# Workshop: Single and Paired Substitutions in a Nanobody Against an Acetyltransferase

The target is L-methionine sulfoximine/L-methionine sulfone acetyltransferase, an enzyme that, as its name says, transfers an acetyl group to those small molecules. The sequence used here may be one domain of it.

Target sequence: MNNLVRCTEERHSAAILEIFNHAILTSTALYDYKHRTAESMIGWFEVKRRNDFPVVGVEDDAGKLLGFASYGTFRAWPASKYSVEHSVYIHHESRGKGLGKLLMQKLIDEAIARDVHTMIGGIDTTNRGSIILHERLGFVEAGVIKQAAFKFGQWLDLGFYQRILETPASPTED

The site combines helix residues E18, H22, L25 and T26 with loop residues R95, T126 and F152 and strand residue Q154. L25 and F152 offer greasy surface, T26, T126 and Q154 are polar, and E18, R95 and nearby D124 carry charge.

The binder is a nanobody, a single antibody domain that binds mainly through three loops, CDR1 to CDR3. Its residues are numbered sequentially along the chain.

Starting binder sequence: DVQLQESGGGLVQAGGSLRLSCAASGSVTFGRFAGWWRQAPGKEREFVARIFRDGKTDLADSVKGRFTISIDSAENTLALQMNRLKPEDTAVYYCFANDGGEYWGQGTQVTVSS

Predicted starting complex, target first:
């Protein structure tokens, strides 16, 4: 049984770090070369708390974190306050079980509740599983930045996928 | 079906050697990199060795000087030569490939007796 939770620094910091570091080592989902540290997670959660960015997770019945999703700033301009960049990560032993869809749907619901207008995900153009997931959730390819990163001895193309939400009902300028 | 299949595991005395092999089938390639991870009972899966398309290798500190990783592109196979095995090398060894997607084998047991 899979239990949706709100991740907290106290309860989930170590598990999120483990998922991040596995993804850094095995994938192009993160453009880090070196493992992140436990210290770095303090700052990561502080940014989420300060900006009211949700961190949604899914646990098994034993409390093991199977995956998580969050979003953050797309660009640091006041006019971009309704736009976010999101990501989703699944523990490598828990893939192929529909957890990505579950997490992303919850994250979309959280975004709507917070008056987000546009969600944007950066996805390696070769990551067909993530692309299919996003397309099934109503995201549309917004563009490809060719050779945006270098990892594993190769130049990597970064695709951007966006979903425009119905919120806010009455957007404002600051 | 299985797209990465490990073989070569088994029981071996401390100080002995084993050679693990991993065959890729279907559309799976070792296109970006391929490697081996291992998992002992009650522990998270840990990195052992990987080899990149350009032939460069990366090994965990615990196995440097004892393990050698290689790839045969013509046979579409990955190998791990494990020498001077220690009881702490006992684990299930998983083949991994990244060709844009991520693929894991089903694992092969290596047991090193003292």
């Amino acid at each position: 049984m899979n239990n949706l939770v709100r991740c907290t620094e106290e309860r989930h910091s170590a598990a999120i770090l483990e998922i991040f570091n596995h993804a850094i080592l095995t994938s192009t989902a993160l453009y880090d070369y070196k493992h992140r540290t436990a210290e770095s997670m303090i700052g990561w959660f502080e940014v989420k708390r300060r900006n009211d960015f949700p961190v949604v997770g899914v646990e098994d019945d034993a409390g093991k974190l199977l995956g998580f999703a969050s979003y953050g700033t797309f660009r640091a301009w006041p006019a971009s306050k309704y736009s976010v960049e999101h990501s989703v990560y699944i523990h490598h032993e828990s893939r192929g079980k529909g957890l990505g869809k579950l997490l992303m749907q919850k994250l979309i619901d959280e975004a709507i509740a917070r008056d987000v207008h546009t969600m944007i995900g950066g996805i390696d153009t070769t990551n067909r599983g993530s692309i299919i997931l996003h397309e099934r959730l109503g995201f549309v390819e917004a563009g490809v930045i060719k050779q945006a990163a270098f990892k594993f001895g190769q130049w990597l193309d970064l695709g951007f996928y966006q979903r425009i939400l119905e919120t806010p009902a009455s957007p404002t300028e600051d | 079906d299985v797209q990465l299949q490990e073989s070569g595991g088994g029981l071996v005395q401390a100080g002995g050697s084993l050679r693990l092999s991993c065959a890729a089938s279907g559309s799976v390639t070792f296109g970006r990199f391929a490697g081996w991870w291992r998992q002992a009972p009650g522990k998270e899966r840990e990195f052992v060795a990987r080899i990149f398309r350009d032939g460069k290798t990366d090994l965990a500190d615990s196995v440097k000087g004892r393990f050698t990783i290689s790839i045969d592109s013509a046979e579409n196979t990955l190998a791990l030569q494990m020498n001077r095995l220690k009881p702490e090398d006992t684990a299930v060894y998983y083949c991994f490939a990244n060709d844009g997607g991520e693929y894991w084998g089903q694992g092969t047991q290596v047991t090193v007796s003292s």

Structures and outcomes alike are a prediction model's opinion of the interface; nothing here was measured at the bench. Each trial is compared with the reference, the best design so far, which at first is the starting binder.

## Trial 1: R to H at position 32, N to R at position 98

Problem: In CDR1, binder R32 forms a salt bridge with target D124 and hydrogen bonds to T126 and Q154. In CDR3, the N98 side chain hydrogen-bonds to the backbone of T26. What happens when H32 and R98 replace them together?

Solution: The pair is predicted to be very harmful, so the reference stays. Neither new residue settles into a reliable modelled position. Histidine is a weaker positive charge than arginine and R98 is much bulkier than asparagine, which may both matter, but the trial cannot separate them.

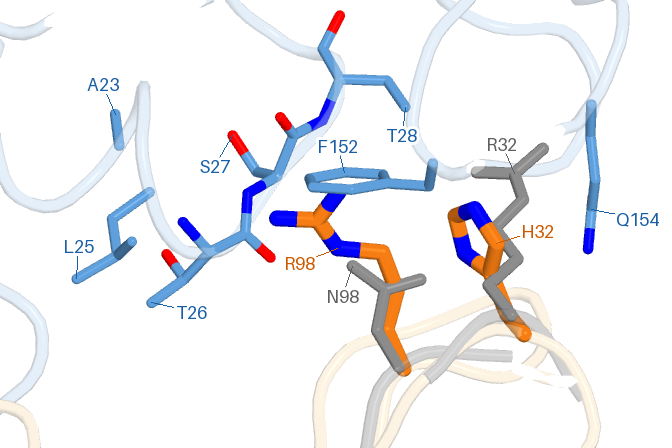
R32H and N98R laid onto the earlier design's pose, with the old side chains gray, the new ones orange and target residues including T26, F152 and Q154 blue. Throughout, dashed lines are the polar contacts of just the one model drawn; only those that persist from model to model count as bonds in the text.

## Trial 2: E to Y at position 102

Problem: E102, in CDR3, makes a salt bridge with target R95. Can a large aromatic side chain do its job?

Solution: Y102 ranks far lower, and E102 is kept. The model gives no dependable placement for the tyrosine. The likely reason is charge: tyrosine is neutral and cannot replace the salt bridge to R95.

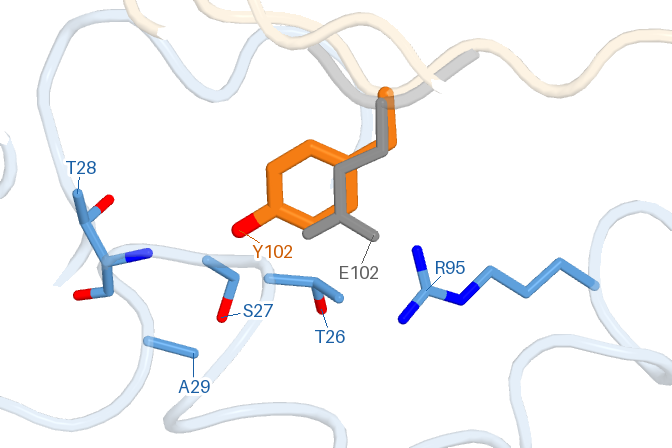
E102Y laid onto the earlier design's pose, near target residues T26 and R95.

## Trial 3: F to W at position 33, R to P at position 53

Problem: F33, in CDR1, rests against target T26 and F152. R53, in CDR2, only grazes Q154. How does the reference fare with W33 and P53?

Solution: This double substitution scores below the reference, which is unchanged. Both new residues are placed too uncertainly to read contacts. Tryptophan's extra bulk may be poorly tolerated at position 33, though P53 could share the blame.

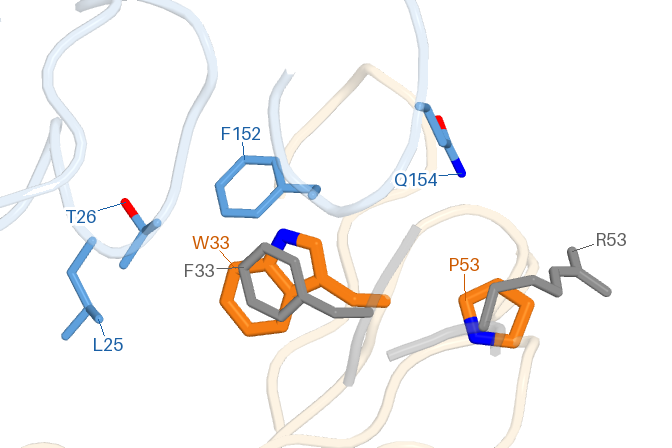
F33W and R53P near target residues L25, T26, F152 and Q154.

## Trial 4: F to Y at position 33, F to Y at position 96

Problem: F33 contacts T26 and F152, while F96, in CDR3, also lies against T26. Does a hydroxyl group on both rings suit this surface?

Solution: Predicted affinity is much lower, and both phenylalanines stay. The tyrosines have no trustworthy modelled position. Added polarity in greasy surroundings is a plausible cause, but the two positions were not tested apart.

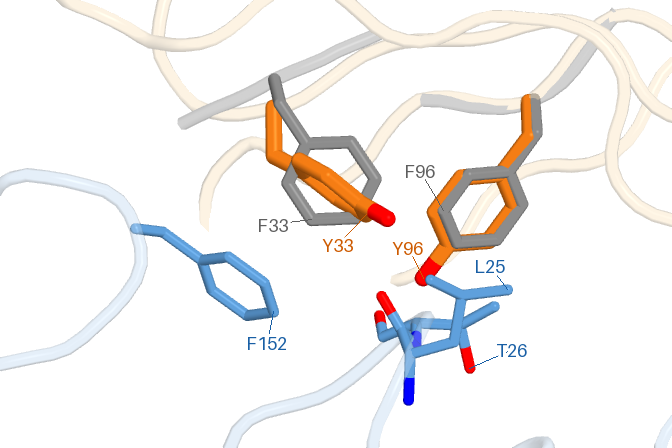
F33Y and F96Y laid onto the earlier design's pose, near target residues L25, T26 and F152.

## Trial 5: F to L at position 33

Problem: F33 still sits against T26 and F152. What if its aromatic ring gives way to a smaller, equally greasy side chain?

Solution: L33 is predicted to be very helpful and joins the reference. It keeps the contacts with T26 and F152. Elsewhere, R50 now packs against L25, and R53 gains a backbone-to-backbone hydrogen bond with F152 and contact with Q154. Leucine's smaller size may let the neighboring loop sit closer.

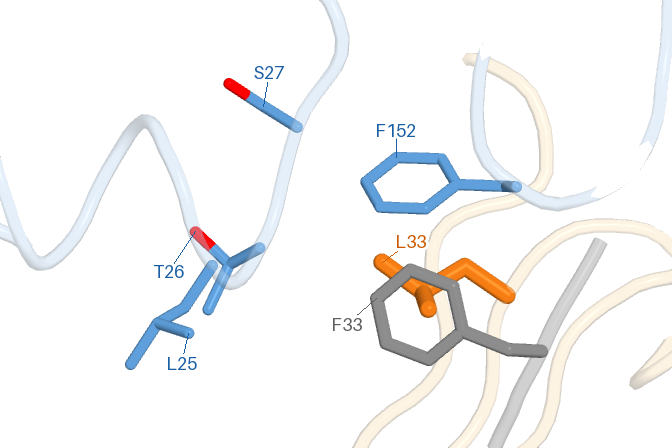
F33L near target residues L25, T26, S27 and F152.

## Trial 6: R to Q at position 32, L to F at position 33

Problem: R32 holds a salt bridge with D124, a hydrogen bond to T126, contacts with T126 and Q154, and a backbone hydrogen bond to Q154. L33 touches T26 and F152. What follows when Q32 arrives and F33 returns?

Solution: The variant ranks far below the reference, which keeps R32 and L33. No firm position emerges for either new residue. Going back to F33 would be expected to cost something after trial 5, and neutral glutamine cannot form the salt bridge; their shares are unknown.

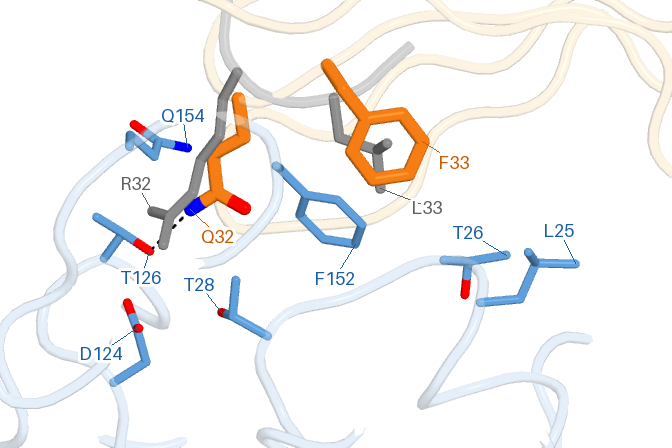
R32Q and L33F near target residues including T26, D124, T126, F152 and Q154.

## Trial 7: R to K at position 53

Problem: R53 has a backbone-to-backbone hydrogen bond with F152, plus a hydrogen bond to and packing against Q154. Does another long, positive side chain serve as well?

Solution: K53 is predicted to be harmless, about level with the reference, and is not carried forward. It retains the F152 backbone bond and the packing on Q154 but drops the hydrogen bond to Q154. Similar charge and length probably explain the small effect.

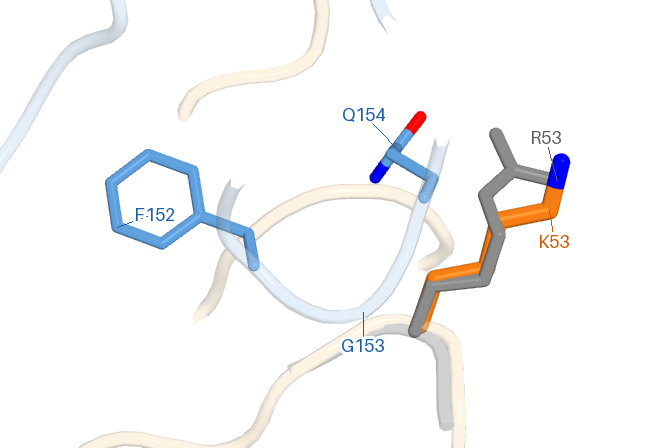
R53K near target residues F152, G153 and Q154.

## Trial 8: R to N at position 53, G to D at position 100

Problem: R53 has the contacts just described. G100, in CDR3, lightly brushes T126, N127 and R128. Can N53 and D100 take over?

Solution: Together they are predicted to be highly harmful, and the reference holds. N53 preserves the backbone bond with F152 but leans on G153 instead of Q154, while D100 grazes only T126. The shorter, uncharged asparagine may reach less well, though D100 confounds the result.

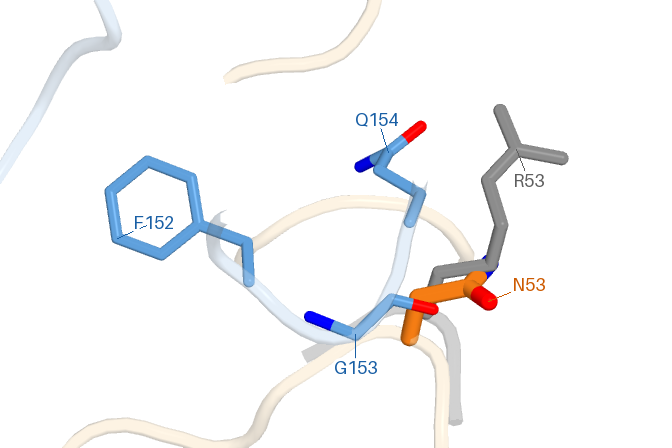
R53N near target residues F152, G153 and Q154.

## Trial 9: T to S at position 29

Problem: T29, in CDR1, has no lasting contact with the target. Does trimming it to serine matter?

Solution: The substitution is neutral, scoring about even with the reference, which keeps T29. S29 makes no lasting contact either. A small polar residue replacing another, away from the target, would be expected to change little.

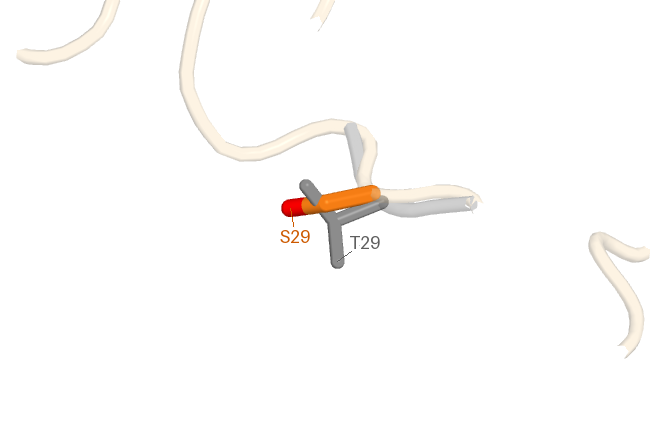
T29S, with no target residue close enough to be drawn.

## Trial 10: D to I at position 54, N to H at position 98

Problem: D54, in CDR2, packs against G153, and the N98 side chain hydrogen-bonds to the T26 backbone. What becomes of the interface with I54 and H98?

Solution: Predicted affinity falls steeply, so D54 and N98 remain. Neither replacement is modelled with any certainty. Histidine is bulkier than asparagine and may not fit beside T26, but I54 may contribute too.

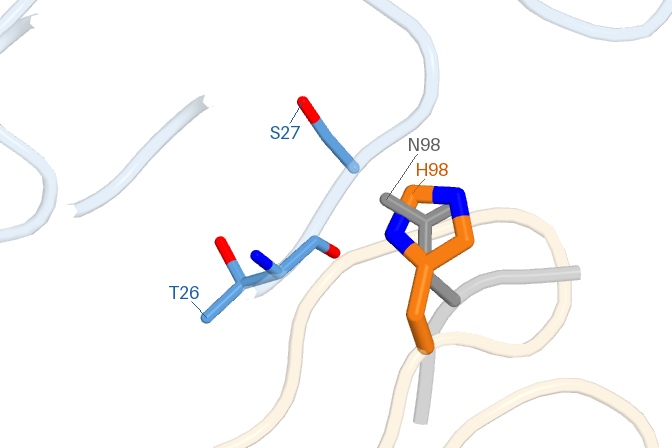
N98H near target residues T26 and S27.

## Trial 11: F to W at position 96

Problem: F96 packs against T26. Would a larger aromatic side chain use that surface better?

Solution: W96 ranks lower than the reference, and F96 stays. The new ring still contacts T26, but binder W104 loses its contact with H22. The extra size may disturb the neighborhood.

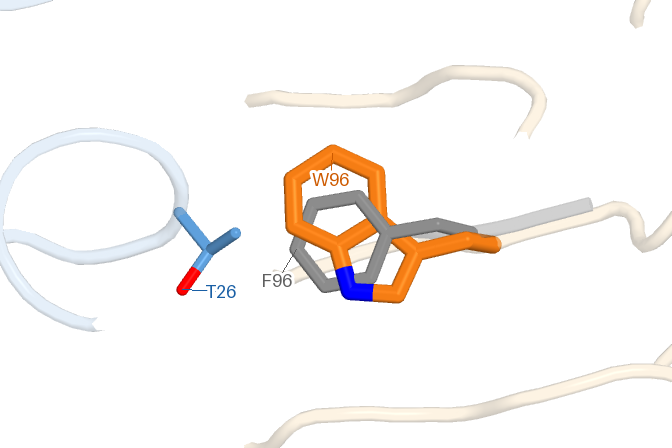
F96W near target residue T26.

## Trial 12: G to L at position 100

Problem: G100 barely reaches T126, N127 and R128. Can a greasy side chain turn that near miss into a real contact?

Solution: L100 is predicted to be harmful, and the glycine is retained. Leucine does pack on T126, but R32 loses its own packing there. The added bulk perhaps competes for the same space.

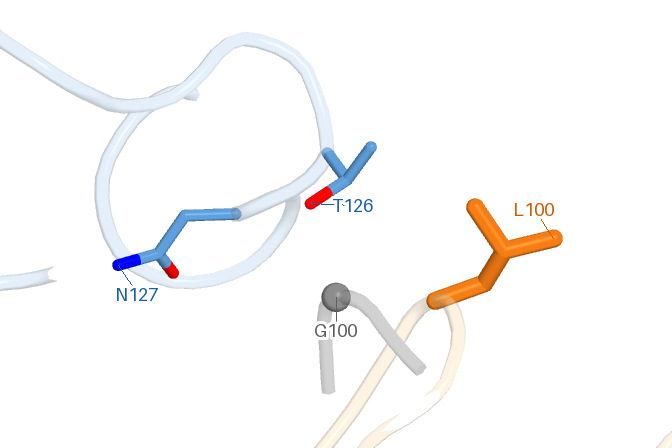
G100L near target residues T126 and N127.

## Trial 13: R to K at position 32, G to H at position 100

Problem: R32 still pairs with D124 and engages T126 and Q154, next to the lightly touching G100. What if K32 keeps the positive charge while H100 adds a ring?

Solution: The pair scores far below the reference, which does not change. K32 keeps only its backbone hydrogen bond to Q154, while H100 packs on T126 and R128. Bulk at position 100 may again intrude, but the lost R32 contacts are an equally fair suspect.

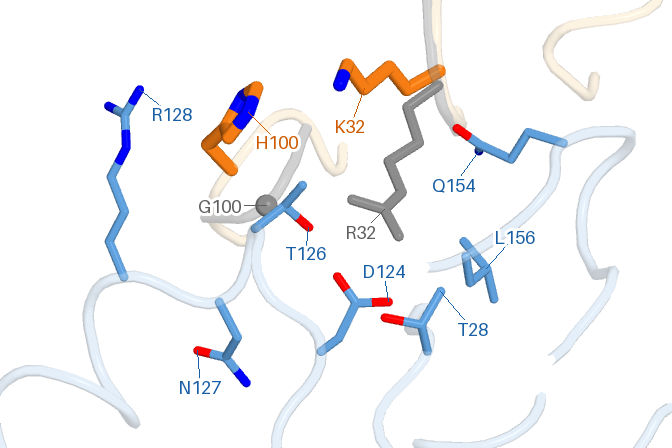
R32K and G100H near target residues including D124, T126, R128 and Q154.

## Trial 14: D to E at position 99, G to R at position 100

Problem: D99 and G100, neighbors in CDR3, both touch T126 only lightly. Do a longer acid and a long positive side chain improve on them?

Solution: Predicted affinity is lower, and neither substitution is kept. E99 has no lasting contact, whereas R100 packs on T126. Arginine's size is a possible problem, though E99 prevents a clean reading.

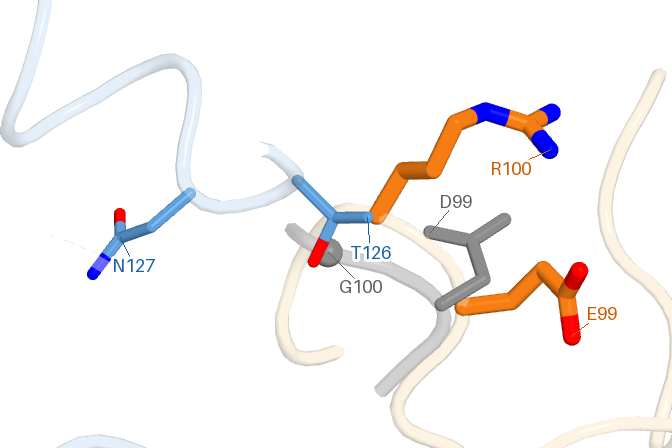
G100R and D99E near target residues T126 and N127.

## Trial 15: G to Q at position 100

Problem: With G100 still only skimming the target, does a neutral, polar side chain fare differently?

Solution: Q100 is predicted to be harmful, so glycine stays. It packs on T126, yet that contact brings no predicted benefit. Side-chain size looks the likeliest objection.

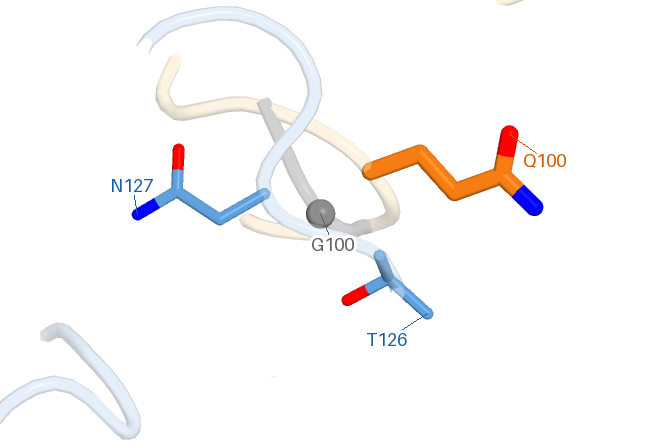
G100Q near target residues T126 and N127.

## Trial 16: G to S at position 31, R to I at position 32

Problem: G31 has no lasting contact in the current reference, while R32 has its salt bridge with D124 and its contacts with T126 and Q154. Can S31 and a greasy I32 replace them?

Solution: The pair scores above the reference, and both substitutions are carried forward with L33. I32 gives up the salt bridge but packs on T126 and F152 and keeps the backbone hydrogen bond to Q154. S31 just grazes Q154, and E102 gains a hydrogen bond to H22. Greasy contact with F152 may repay the lost charge pairing, though S31's share is unresolved.

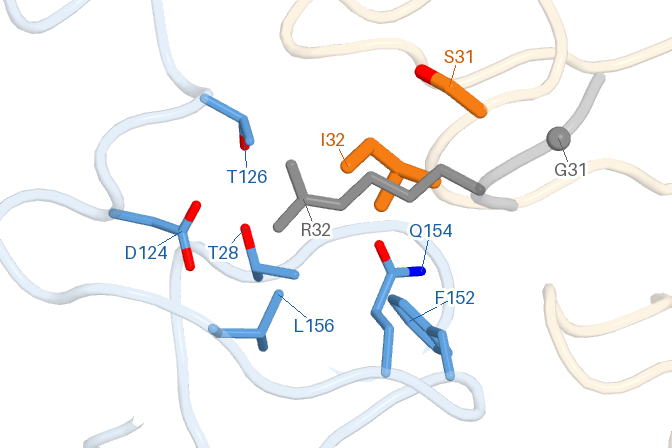
R32I and G31S near target residues including D124, T126, F152 and Q154.

## Trial 17: G to K at position 101

Problem: G101, in CDR3, just brushes R128. What does a long, positive side chain do there?

Solution: K101 makes no real difference to the ranking, and the reference keeps G101. The lysine finds no lasting contact. It may simply point its charge into water.

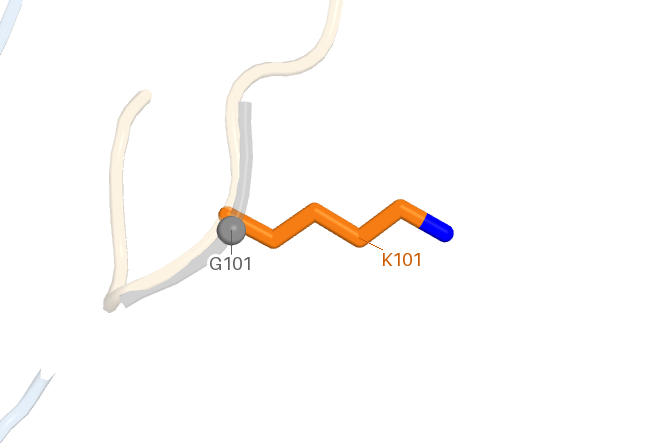
G101K, with no target residue close enough to be drawn.

## Trial 18: F to R at position 96

Problem: F96 packs against T26. Can a long, charged side chain hold this place?

Solution: R96 is predicted to be severely harmful, and F96 stays. The model cannot place the arginine with confidence. Losing a greasy ring and putting charge in its place is the probable cause.

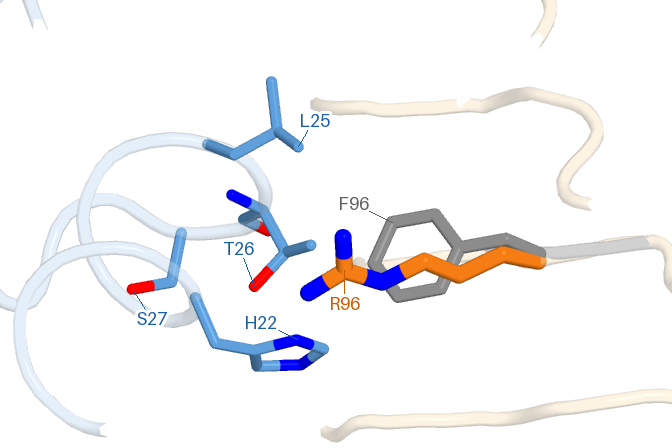
F96R laid onto the earlier design's pose, near target residues H22, L25 and T26.

## The Final Design

The best design carries S31, I32 and L33, and it ranks far higher than the starting binder. Its modelled interface earns only moderate confidence.

Final binder sequence: DVQLQESGGGLVQAGGSLRLSCAASGSVTFSILAGWWRQAPGKEREFVARIFRDGKTDLADSVKGRFTISIDSAENTLALQMNRLKPEDTAVYYCFANDGGEYWGQGTQVTVSS

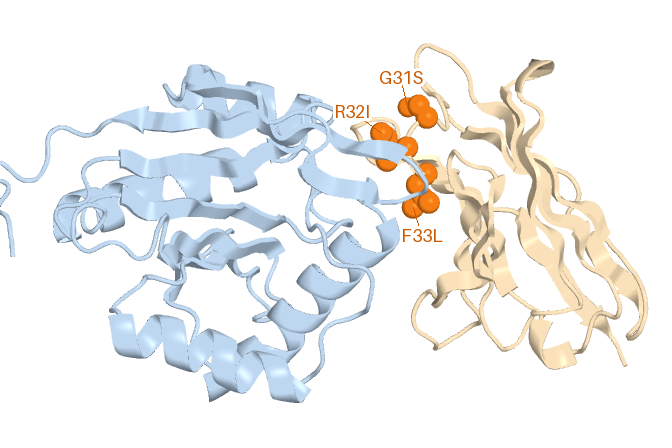
The whole final complex, with the target pale blue, the binder pale orange and the side chains that differ from the start as orange spheres.

## What This Target Wants from a Binder

The predictions favor a compact, greasy CDR1 tip against T26, T126 and F152. Leucine at position 33 has the clearest support; the aromatic residues tried there all ranked lower, although W and Y came with partners. Isoleucine at position 32 looks promising, but it was tested only alongside S31.

In CDR3, position 96 favors phenylalanine: tryptophan alone ranked lower and arginine alone far lower. Position 102 favors glutamate, which pairs with R95. Keep N98 for its hydrogen bond to the T26 backbone, remembering that both replacements were tested in pairs. Leave position 100 as glycine, since every side chain tried there ranked lower, L and Q on their own. New contact with T126 did not rescue them.

In CDR2, position 53 accepts either long, positive side chain, arginine or lysine. Positions 29 and 101 tolerated the one change each received, so they offer freedom but no evident gain. Above all, avoid bulk or charge where a small or greasy residue already fits, and do not assume that an extra contact means stronger predicted binding.